# Nanobody swaps against an Activator of Hsp90 ATPase homologue

The target is the Activator of Hsp90 ATPase homologue 1/2-like C-terminal domain-containing protein from Planctobacterium marinum.

Target sequence: MLHFALEGTFNDNVDNLFSAWHEPKKLINWFNLNDLVIGQIMSDFRVGGKFRFHLYDVAGESHILMGEYMDIQPNTRLQFSWQWVGEPHLSEVEVLFDDVDARTTNIQLIHSGFDDEEDKVLHHQAWLGCLDRLVLASR

Starting nanobody, numbered sequentially along the chain: QVQLVESGGGLVQVGGSLRLSCVVSGSISSLYIYGWYRQAPGKRREMVADITSDGRTKYAGSVKGRFTISRDNAKKTSYLQMNNVKPEDTGVYYCRLKYYVSYWGQGTQVTVSS

Predicted complex (target, then binder):
């Protein structure tokens, strides 16, 4: 199974950055996947809770991303599953938050469980764009 | 809505050539991957070829060196050039358009006769 890891340094405290990964009002500002733009967010933020994100392409068609929260350690770790509606394959995302100081947080993201190299490359490109937007939102 | 229309299937002699086309209608991102898959009777649908937006290609081992995938982004069209066809190339060929989710054509029959 294929994977990739990313990391970044963010000019915000860990509380704000952790909440950006689960609060719909914050997610809407940064969580776009390449040219897919997030629109509707439904999330039950607890271990075993599910999320369902509606992302819209350039034609206005909805693409639905769904998953389940597998681990939640406040300000430290998120782990959740990742599956596009209409595709049978499921992958997993782990996000690690490192509290450097009151104005700085390091984030490491691991996306694992790809069975196709091109699907991995597509998601790697998408996450790079997402994290760039999160950096800008954290200034 | 995105629709995929395949053409060019039919009967071809062993050792012959055939060119399949897939035209995409609707507005699509340039990031989509075009692919061709095939399904022989009693078998799973299997990848034949993929081509990325920047032109990188991937082929099944059984067709490498004989088949060529290409794309014309301006025409929103993918092509599969099938050369030196063999009996085992017989099947229904499906066009695939993949971003995060796949769109599929209806399939076109290719039959290789001796």
């Amino acid at each position: 199974m294929l994977h990739f890891a990313l990391e970044g340094t963010f000019n915000d405290n860990v509380d704000n950055l952790f909440s950006a990964w689960h609060e719909p009002k914050k997610l809407i500002n940064w969580f776009n996947l390449n040219d897919l733009v997030i629109g509707q967010i439904m999330s039950d933020f607890r271990v075993g809770g599910k999320f369902r994100f509606h992302l819209y392409d350039v034609a206005g068609e909805s693409h639905i991303l769904m998953g389940e929260y597998m681990d939640i350690q406040p300000n430290t770790r998120l782990q959740f599953s990742w599956q596009w509606v209409g595709e049978p394959h499921l992958s997993e995302v782990e996000v690690l938050f490192d509290d450097v100081d009151a104005r700085t947080t390091n984030i490491q993201l691991i996306h694992s469980g790809f069975d196709d190299e091109e699907d991995k490359v597509l998601h790697h490109q998408a996450w790079l764009g997402c994290l760039d937007r999160l950096v800008l939102a954290s200034r | 809505q995105v629709q995929l229309v395949e053409s060019g299937g039919g009967l071809v002699q062993v050792g012959g050539s055939l060119r399949l086309s897939c035209v995409v209608s609707g507005s699509i991102s340039s990031l989509y991957i075009y692919g061709w898959y095939r399904q022989a009777p009693g078998k799973r649908r299997e990848m034949v070829a993929d081509i990325t937006s920047d032109g990188r290609t991937k082929y099944a081992g059984s067709v490498k060196g004989r088949f060529t995938i290409s794309r014309d982004n301006a025409k929103k069209t993918s092509y599969l050039q099938m050369n030196n066809v063999k009996p085992e190339d017989t099947g229904v060929y499906y066009c695939r358009l993949k971003y995060y989710v796949s769109y599929w054509g209806q399939g076109t029959q290719v039959t290789v006769s001796s």

Every structure and binding effect described here is computed, not measured.

## Design 1

With Tyr32→Phe, Arg56→Gln and Ser102→Leu, predicted affinity is far lower than for the starting nanobody, which remains the parent sequence. In the parent, binder Arg56 forms a salt bridge with target Glu118, binder Ser102 hydrogen-bonds to target Glu87, and binder Tyr32 only grazes the surface. The variant has no reliable pose. Losing a positive charge and a hydroxyl beside acidic residues is a plausible cost, but the swaps cannot be judged separately.

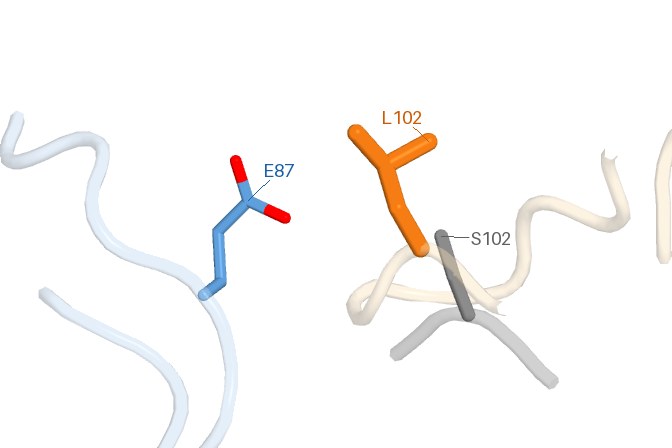
Ser102→Leu beside target Glu87, with the old side chain gray, the new one orange and the target's residues blue. Here and below, any dashes link polar atoms that lie close in one sampled model; the text follows the consensus of the predictions, so the two can differ.

## Design 2

Leu31→Tyr and Lys58→Arg are expected to enhance affinity greatly, and this design becomes the parent sequence. In CDR1, Leu31 rests against target Asn34, while the larger tyrosine also reaches target Asp35 and Leu122. In CDR2, Lys58 hardly meets target Glu118, whereas arginine lies against it and forms a salt bridge with target Asp116. Binder Thr52 also gains contact with that glutamate. Arginine's broad, charged end may suit this acidic patch, though either swap could supply the gain.

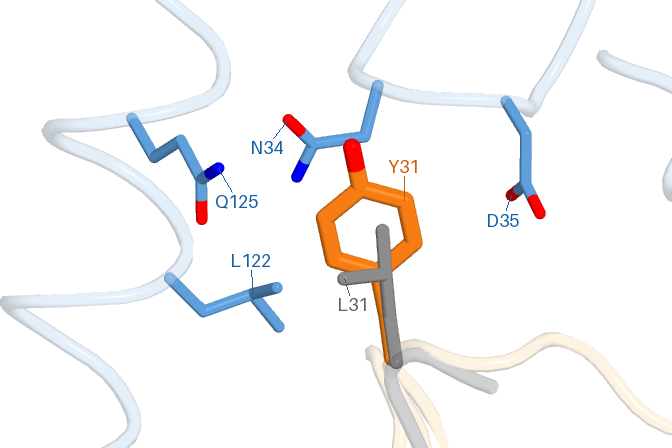
Leu31→Tyr with target Asn34, Asp35, Leu122 and Gln125.

## Design 3

Together, Tyr31→Ile, Asp54→Tyr and Tyr100→Phe are predicted to be helpful, and all are carried forward. Binder Ile31 gives up the tyrosine's contacts. In CDR2, Tyr54 hydrogen-bonds to target Glu118, where aspartate has no lasting contact. In CDR3, Phe100 loses a hydrogen bond to target Asn34 but stays among target Leu33, Leu36, Trp84, Leu122 and His123, adding Ala126.

Elsewhere, binder Tyr32 and Ser30 gain hydrogen bonds to target Glu118 and Asp35, respectively. Binder Ser27 leaves target Ala59, and binder Tyr99 loses its bond to the target's Asp35 backbone. Removing a negative charge near an acidic surface may help, but no swap is isolated.

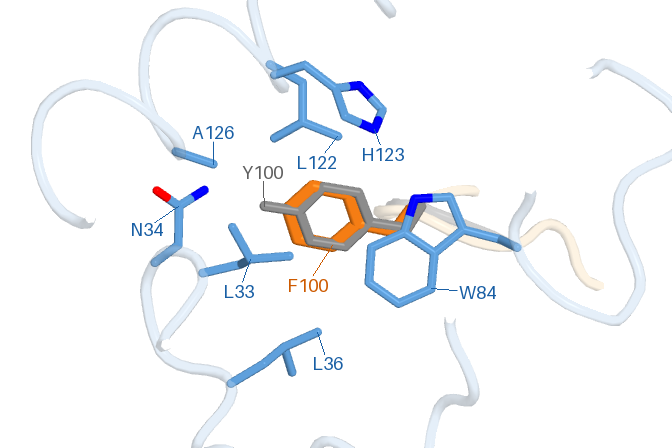
Tyr100→Phe among target Leu33, Asn34, Leu36, Trp84, Leu122, His123 and Ala126.

## Design 4

The design carrying Arg58→Asn and Val101→Pro is expected to be a much weaker binder and is set aside. It cannot be placed on the target with confidence. Asparagine lacks the charge that pairs binder Arg58 with target Asp116. Proline restricts the backbone and could distort CDR3 where Val101 leans on target Trp84 and Glu87.

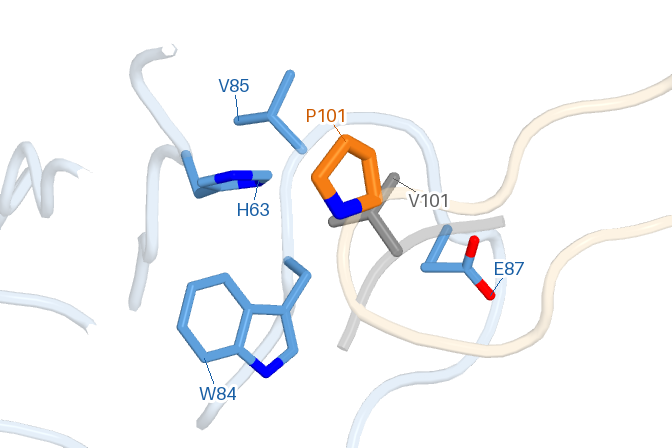
Val101→Pro laid onto the parent's pose, near target His63, Trp84, Val85 and Glu87.

## Design 5

Ser29→Gly with Arg56→Glu gives far lower predicted affinity, so the parent sequence stands. Binder Ser29 only brushes target Asp35, Asp57 and Val58, while binder Arg56 pairs with target Glu118. The charge reversal probably replaces attraction with repulsion, and glycine may loosen CDR1, but no dependable pose supports either idea.

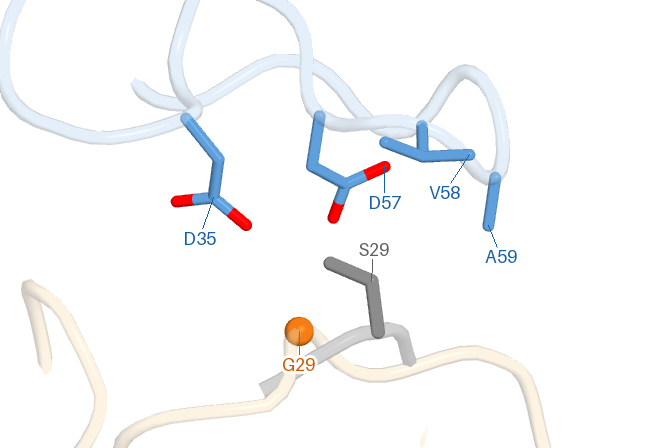
Ser29→Gly laid onto the parent's pose, near target Asp35, Asp57, Val58 and Ala59.

## Design 6

Combining Arg58→His, Lys98→Arg and Val101→Leu is predicted to be very harmful, and none is kept. In the parent, binder Arg58 and Lys98 form salt bridges with target Asp116 and Asp119, respectively, and binder Val101 meets target Trp84 and Glu87. Histidine, shorter and mostly neutral, is unlikely to preserve arginine's bridge. The pose is uncertain, leaving the effect of the milder CDR3 swaps unknown.

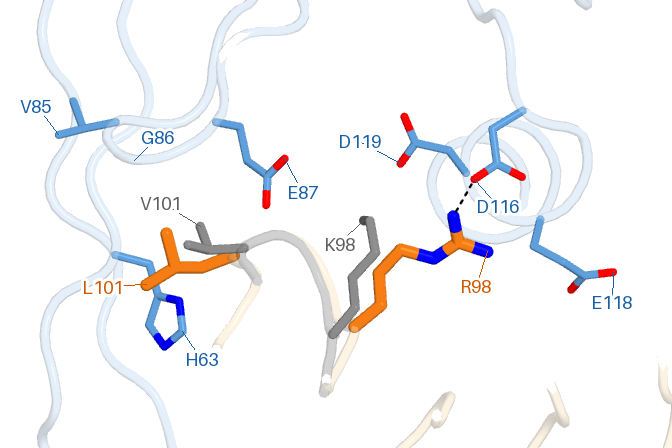
Val101→Leu and Lys98→Arg, with target residues including His63, Glu87, Asp116 and Asp119.

## Design 7

Ile33→Thr and Arg58→Asn are expected to reduce affinity sharply, leaving the parent sequence in place. Binder Ile33 sits against target Glu118, which the smaller threonine scarcely reaches. Binder Asn58 retains neither arginine's contact there nor its bridge to target Asp116. Binder Ser30 and Tyr32 also lose hydrogen bonds, suggesting that the contacts in this region support one another.

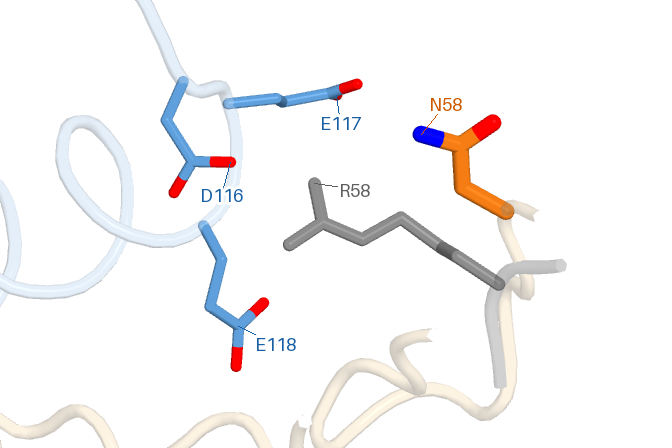
Arg58→Asn beside target Asp116, Glu117 and Glu118.

## Design 8

After Thr52→Ser and Arg58→Thr, predicted affinity is much lower, and both swaps are dropped. Binder Ser52 still touches target Glu118, but binder Thr58 holds no stable contact, making the lost arginine the likelier cause. Binder Ser30 and Tyr32 again lose their hydrogen bonds. New contacts from binder Ser27 to target Val58 and binder Tyr103 to target His63 apparently do not compensate.

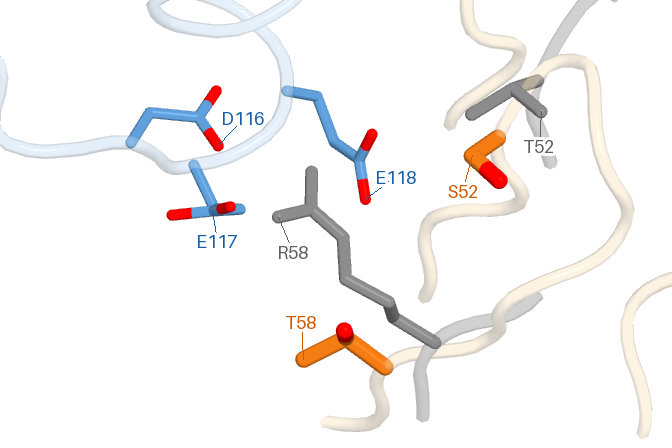
Arg58→Thr and Thr52→Ser near target Asp116, Glu117 and Glu118.

## Design 9

Tyr32→Asp plus Arg58→Lys is expected to make a far weaker binder, so the parent sequence is retained. Binder Tyr32 hydrogen-bonds to target Glu118, including its backbone, and lies against target Leu122. Aspartate only skims that glutamate and may be repelled by it. Binder Lys58 still bridges to target Asp116, but the pose shifts. Despite some new packing elsewhere, binder Tyr54 and Arg56 lose their polar links to target Glu118.

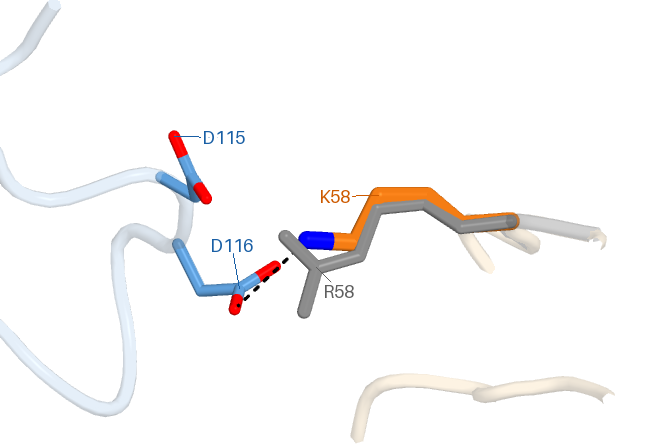
Arg58→Lys near target Asp115 and Asp116, with the parent laid onto the new pose.

## Design 10

On its own, Tyr54→Ser is predicted to be strongly harmful and is not adopted. Serine keeps a hydroxyl but seems too short to reproduce tyrosine's hydrogen bond to target Glu118. The nanobody moves: its Ile33 and Thr52 leave that glutamate, while its Tyr32 and Lys98 find new partners in target Asp116 and Glu87, respectively. Tyrosine's reach and bulk therefore appear to matter, beyond simply replacing the starting aspartate's charge.

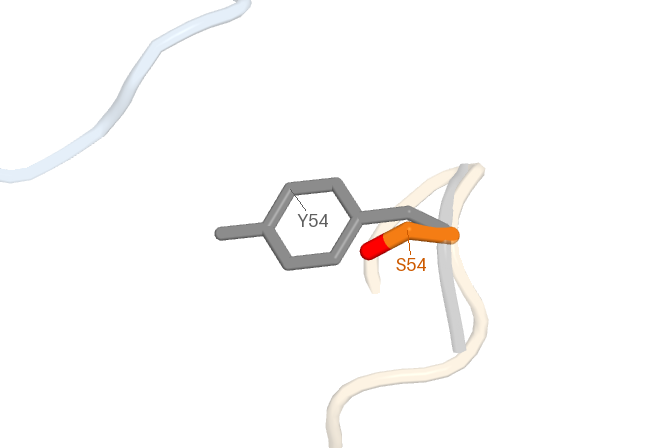
Tyr54→Ser with the parent laid onto the new pose and no target residue near enough to draw.

## Design 11

Arg96→Lys and Ser102→Asn lower predicted affinity by a wide margin, and the parent sequence is unchanged. Both CDR3 positions face target Glu87, which binder Arg96 lightly touches and binder Ser102 holds by hydrogen bonding. The swaps preserve charge and polarity, so exact geometry may matter here. Without a trustworthy pose, the contacts do not explain the loss.

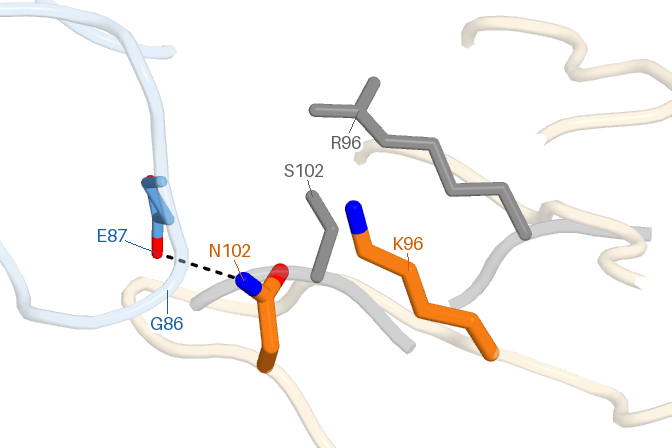
Ser102→Asn and Arg96→Lys beside target Gly86 and Glu87.

## Design 12

Pairing Ile33→Val with Phe100→Leu is expected to reduce affinity severely, and neither swap is retained. In the parent, binder Ile33 contacts target Glu118, and binder Phe100 occupies the largely nonpolar patch around target Leu36, Trp84 and Leu122. Both replacements are hydrophobic but smaller and may leave gaps, although no convincing complex emerges to show this.

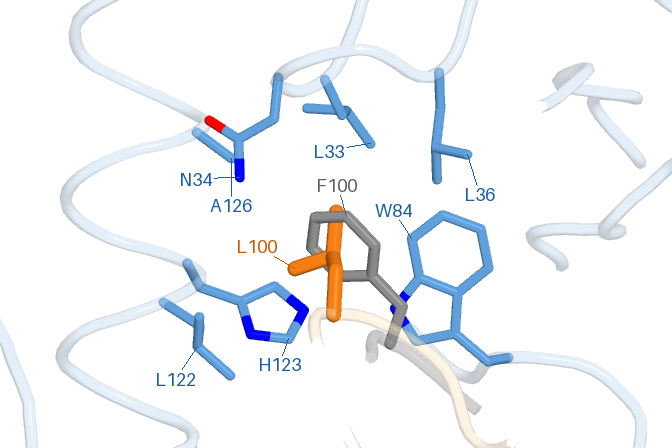
Phe100→Leu among target Leu33, Asn34, Leu36, Trp84, Leu122, His123 and Ala126.

## Design 13

Tyr32→Lys, Val101→Arg and Tyr103→Asn are predicted to be highly harmful as a set and are discarded. The binding mode is unresolved. The swaps remove the binder's ring against target Glu118 and Leu122, put a charge beside target Trp84, and alter a marginal contact with target His63. Extra positive charge seems a poor substitute for packing, even on an acidic surface.

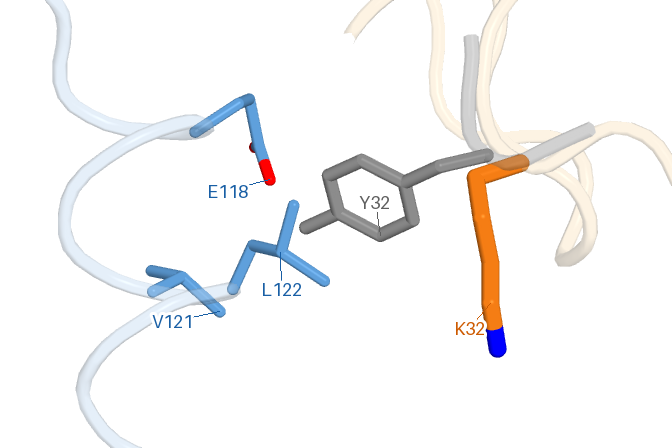
Tyr32→Lys laid onto the parent's pose, near target Glu118, Val121 and Leu122.

## Design 14

With Arg58→Lys alone, predicted affinity is far lower, so arginine stays. Lysine carries the same charge yet loses both the bridge to target Asp116 and the contact with target Glu118. Binder Ser30 and Tyr32 lose hydrogen bonds too. This isolates the position and suggests that arginine's reach and flat guanidinium group matter, consistent with the losses in designs carrying asparagine, histidine or threonine here.

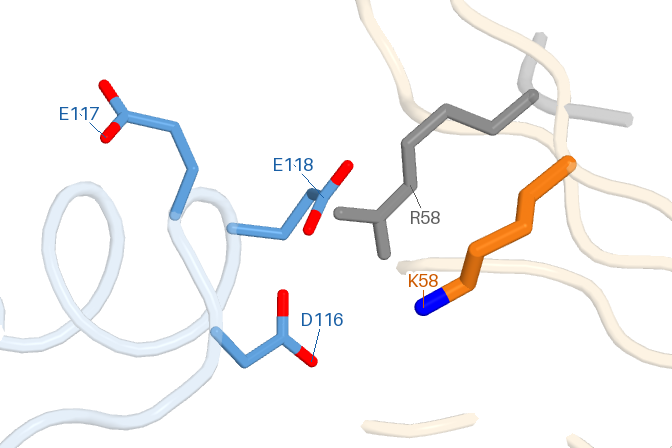
Arg58→Lys beside target Asp116, Glu117 and Glu118.

## Design 15

Val101→Phe is expected to give a stronger binder, which becomes the parent sequence. The ring keeps valine's contacts with target Trp84 and Glu87 and extends to target Leu36 and His63. Binder Arg96 gains a salt bridge with target Glu87 and binder Phe100 now touches target Asn34, while binder Ser30 loses its bond to target Asp35. Fuller coverage of the nonpolar patch probably explains the gain.

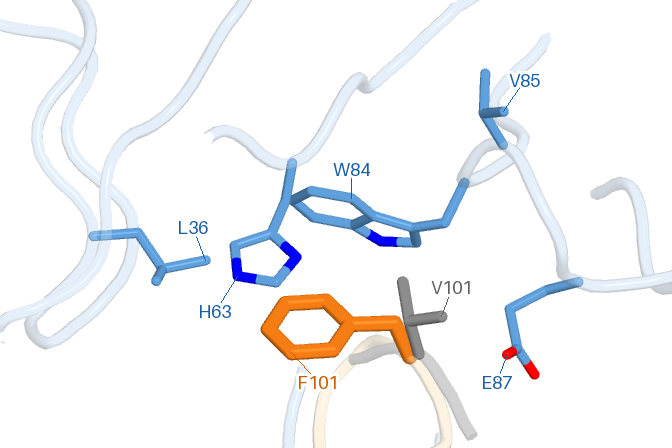
Val101→Phe with target Leu36, His63, Trp84, Val85 and Glu87.

## Design 16

The single swap Phe100→Lys is predicted to be very harmful and is not carried forward. The parent's ring nestles among target Leu33, Asn34, Leu36, Trp84, Leu122, His123 and Ala126, whereas the variant has no credible placement. Lysine likely sacrifices aromatic packing and brings a charge into a site poorly suited to burying one.

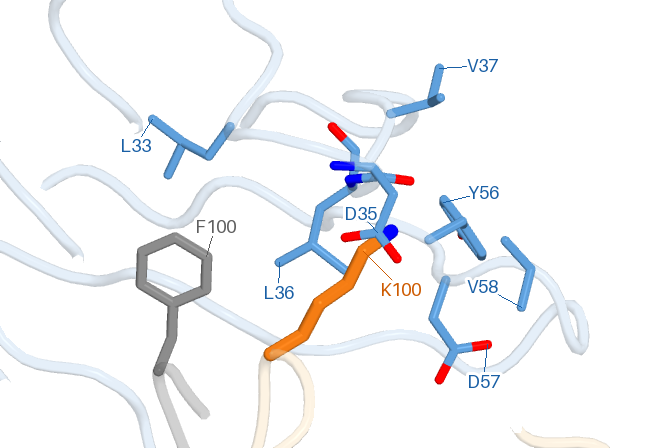
Phe100→Lys laid onto the parent's pose, with target residues including Leu33, Asp35, Leu36 and Asp57.

## The final sequence and what the target favors

Design 15 is the best overall, with far higher predicted affinity than the start and a confidently modelled interface. Its net swaps are Leu31→Ile, Asp54→Tyr, Lys58→Arg, Tyr100→Phe and Val101→Phe.

Final sequence: QVQLVESGGGLVQVGGSLRLSCVVSGSISSIYIYGWYRQAPGKRREMVADITSYGRTRYAGSVKGRFTISRDNAKKTSYLQMNNVKPEDTGVYYCRLKYFFSYWGQGTQVTVSS

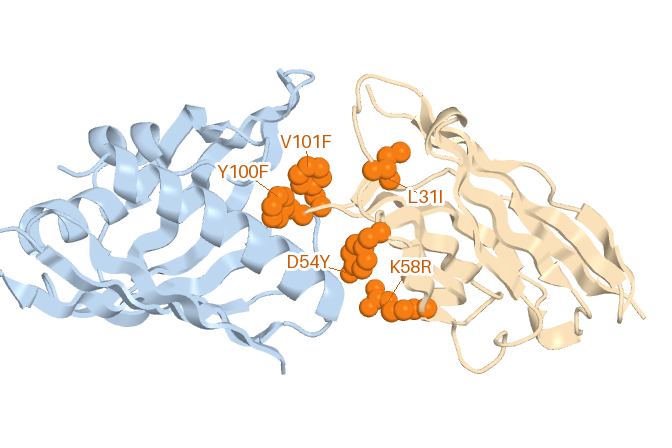
The final complex, with the target pale blue, the binder pale orange and side chains that differ from the start as orange spheres.

The predictions favor an aromatic CDR3 over the target's nonpolar patch around Leu36, Trp84 and Leu122. Binder Phe100 and Phe101 cover it, with Tyr99 alongside, hydrogen-bonding to target Asn34 and Asp35. At the rim, binder Lys98 pairs with target Asp119, and binder Arg96 and the small, polar Ser102 engage target Glu87.

They also favor surrounding the target's helical Glu118 with binder tyrosines at 32 and 54, packing from Ile33 and Thr52, and arginines at 56 and 58, the latter bridging to target Asp116. Single swaps support binder Tyr54, Arg58, Phe100 and Phe101 most directly; the other preferences rest on contacts and combined swaps.

The predictions argue against shortening binder Tyr54, replacing Arg58 even with lysine, or putting lysine at position 100, and less directly against acidic side chains facing target Glu118. On this acidic target, positive charge appears useful where the side chain's shape and reach also fit.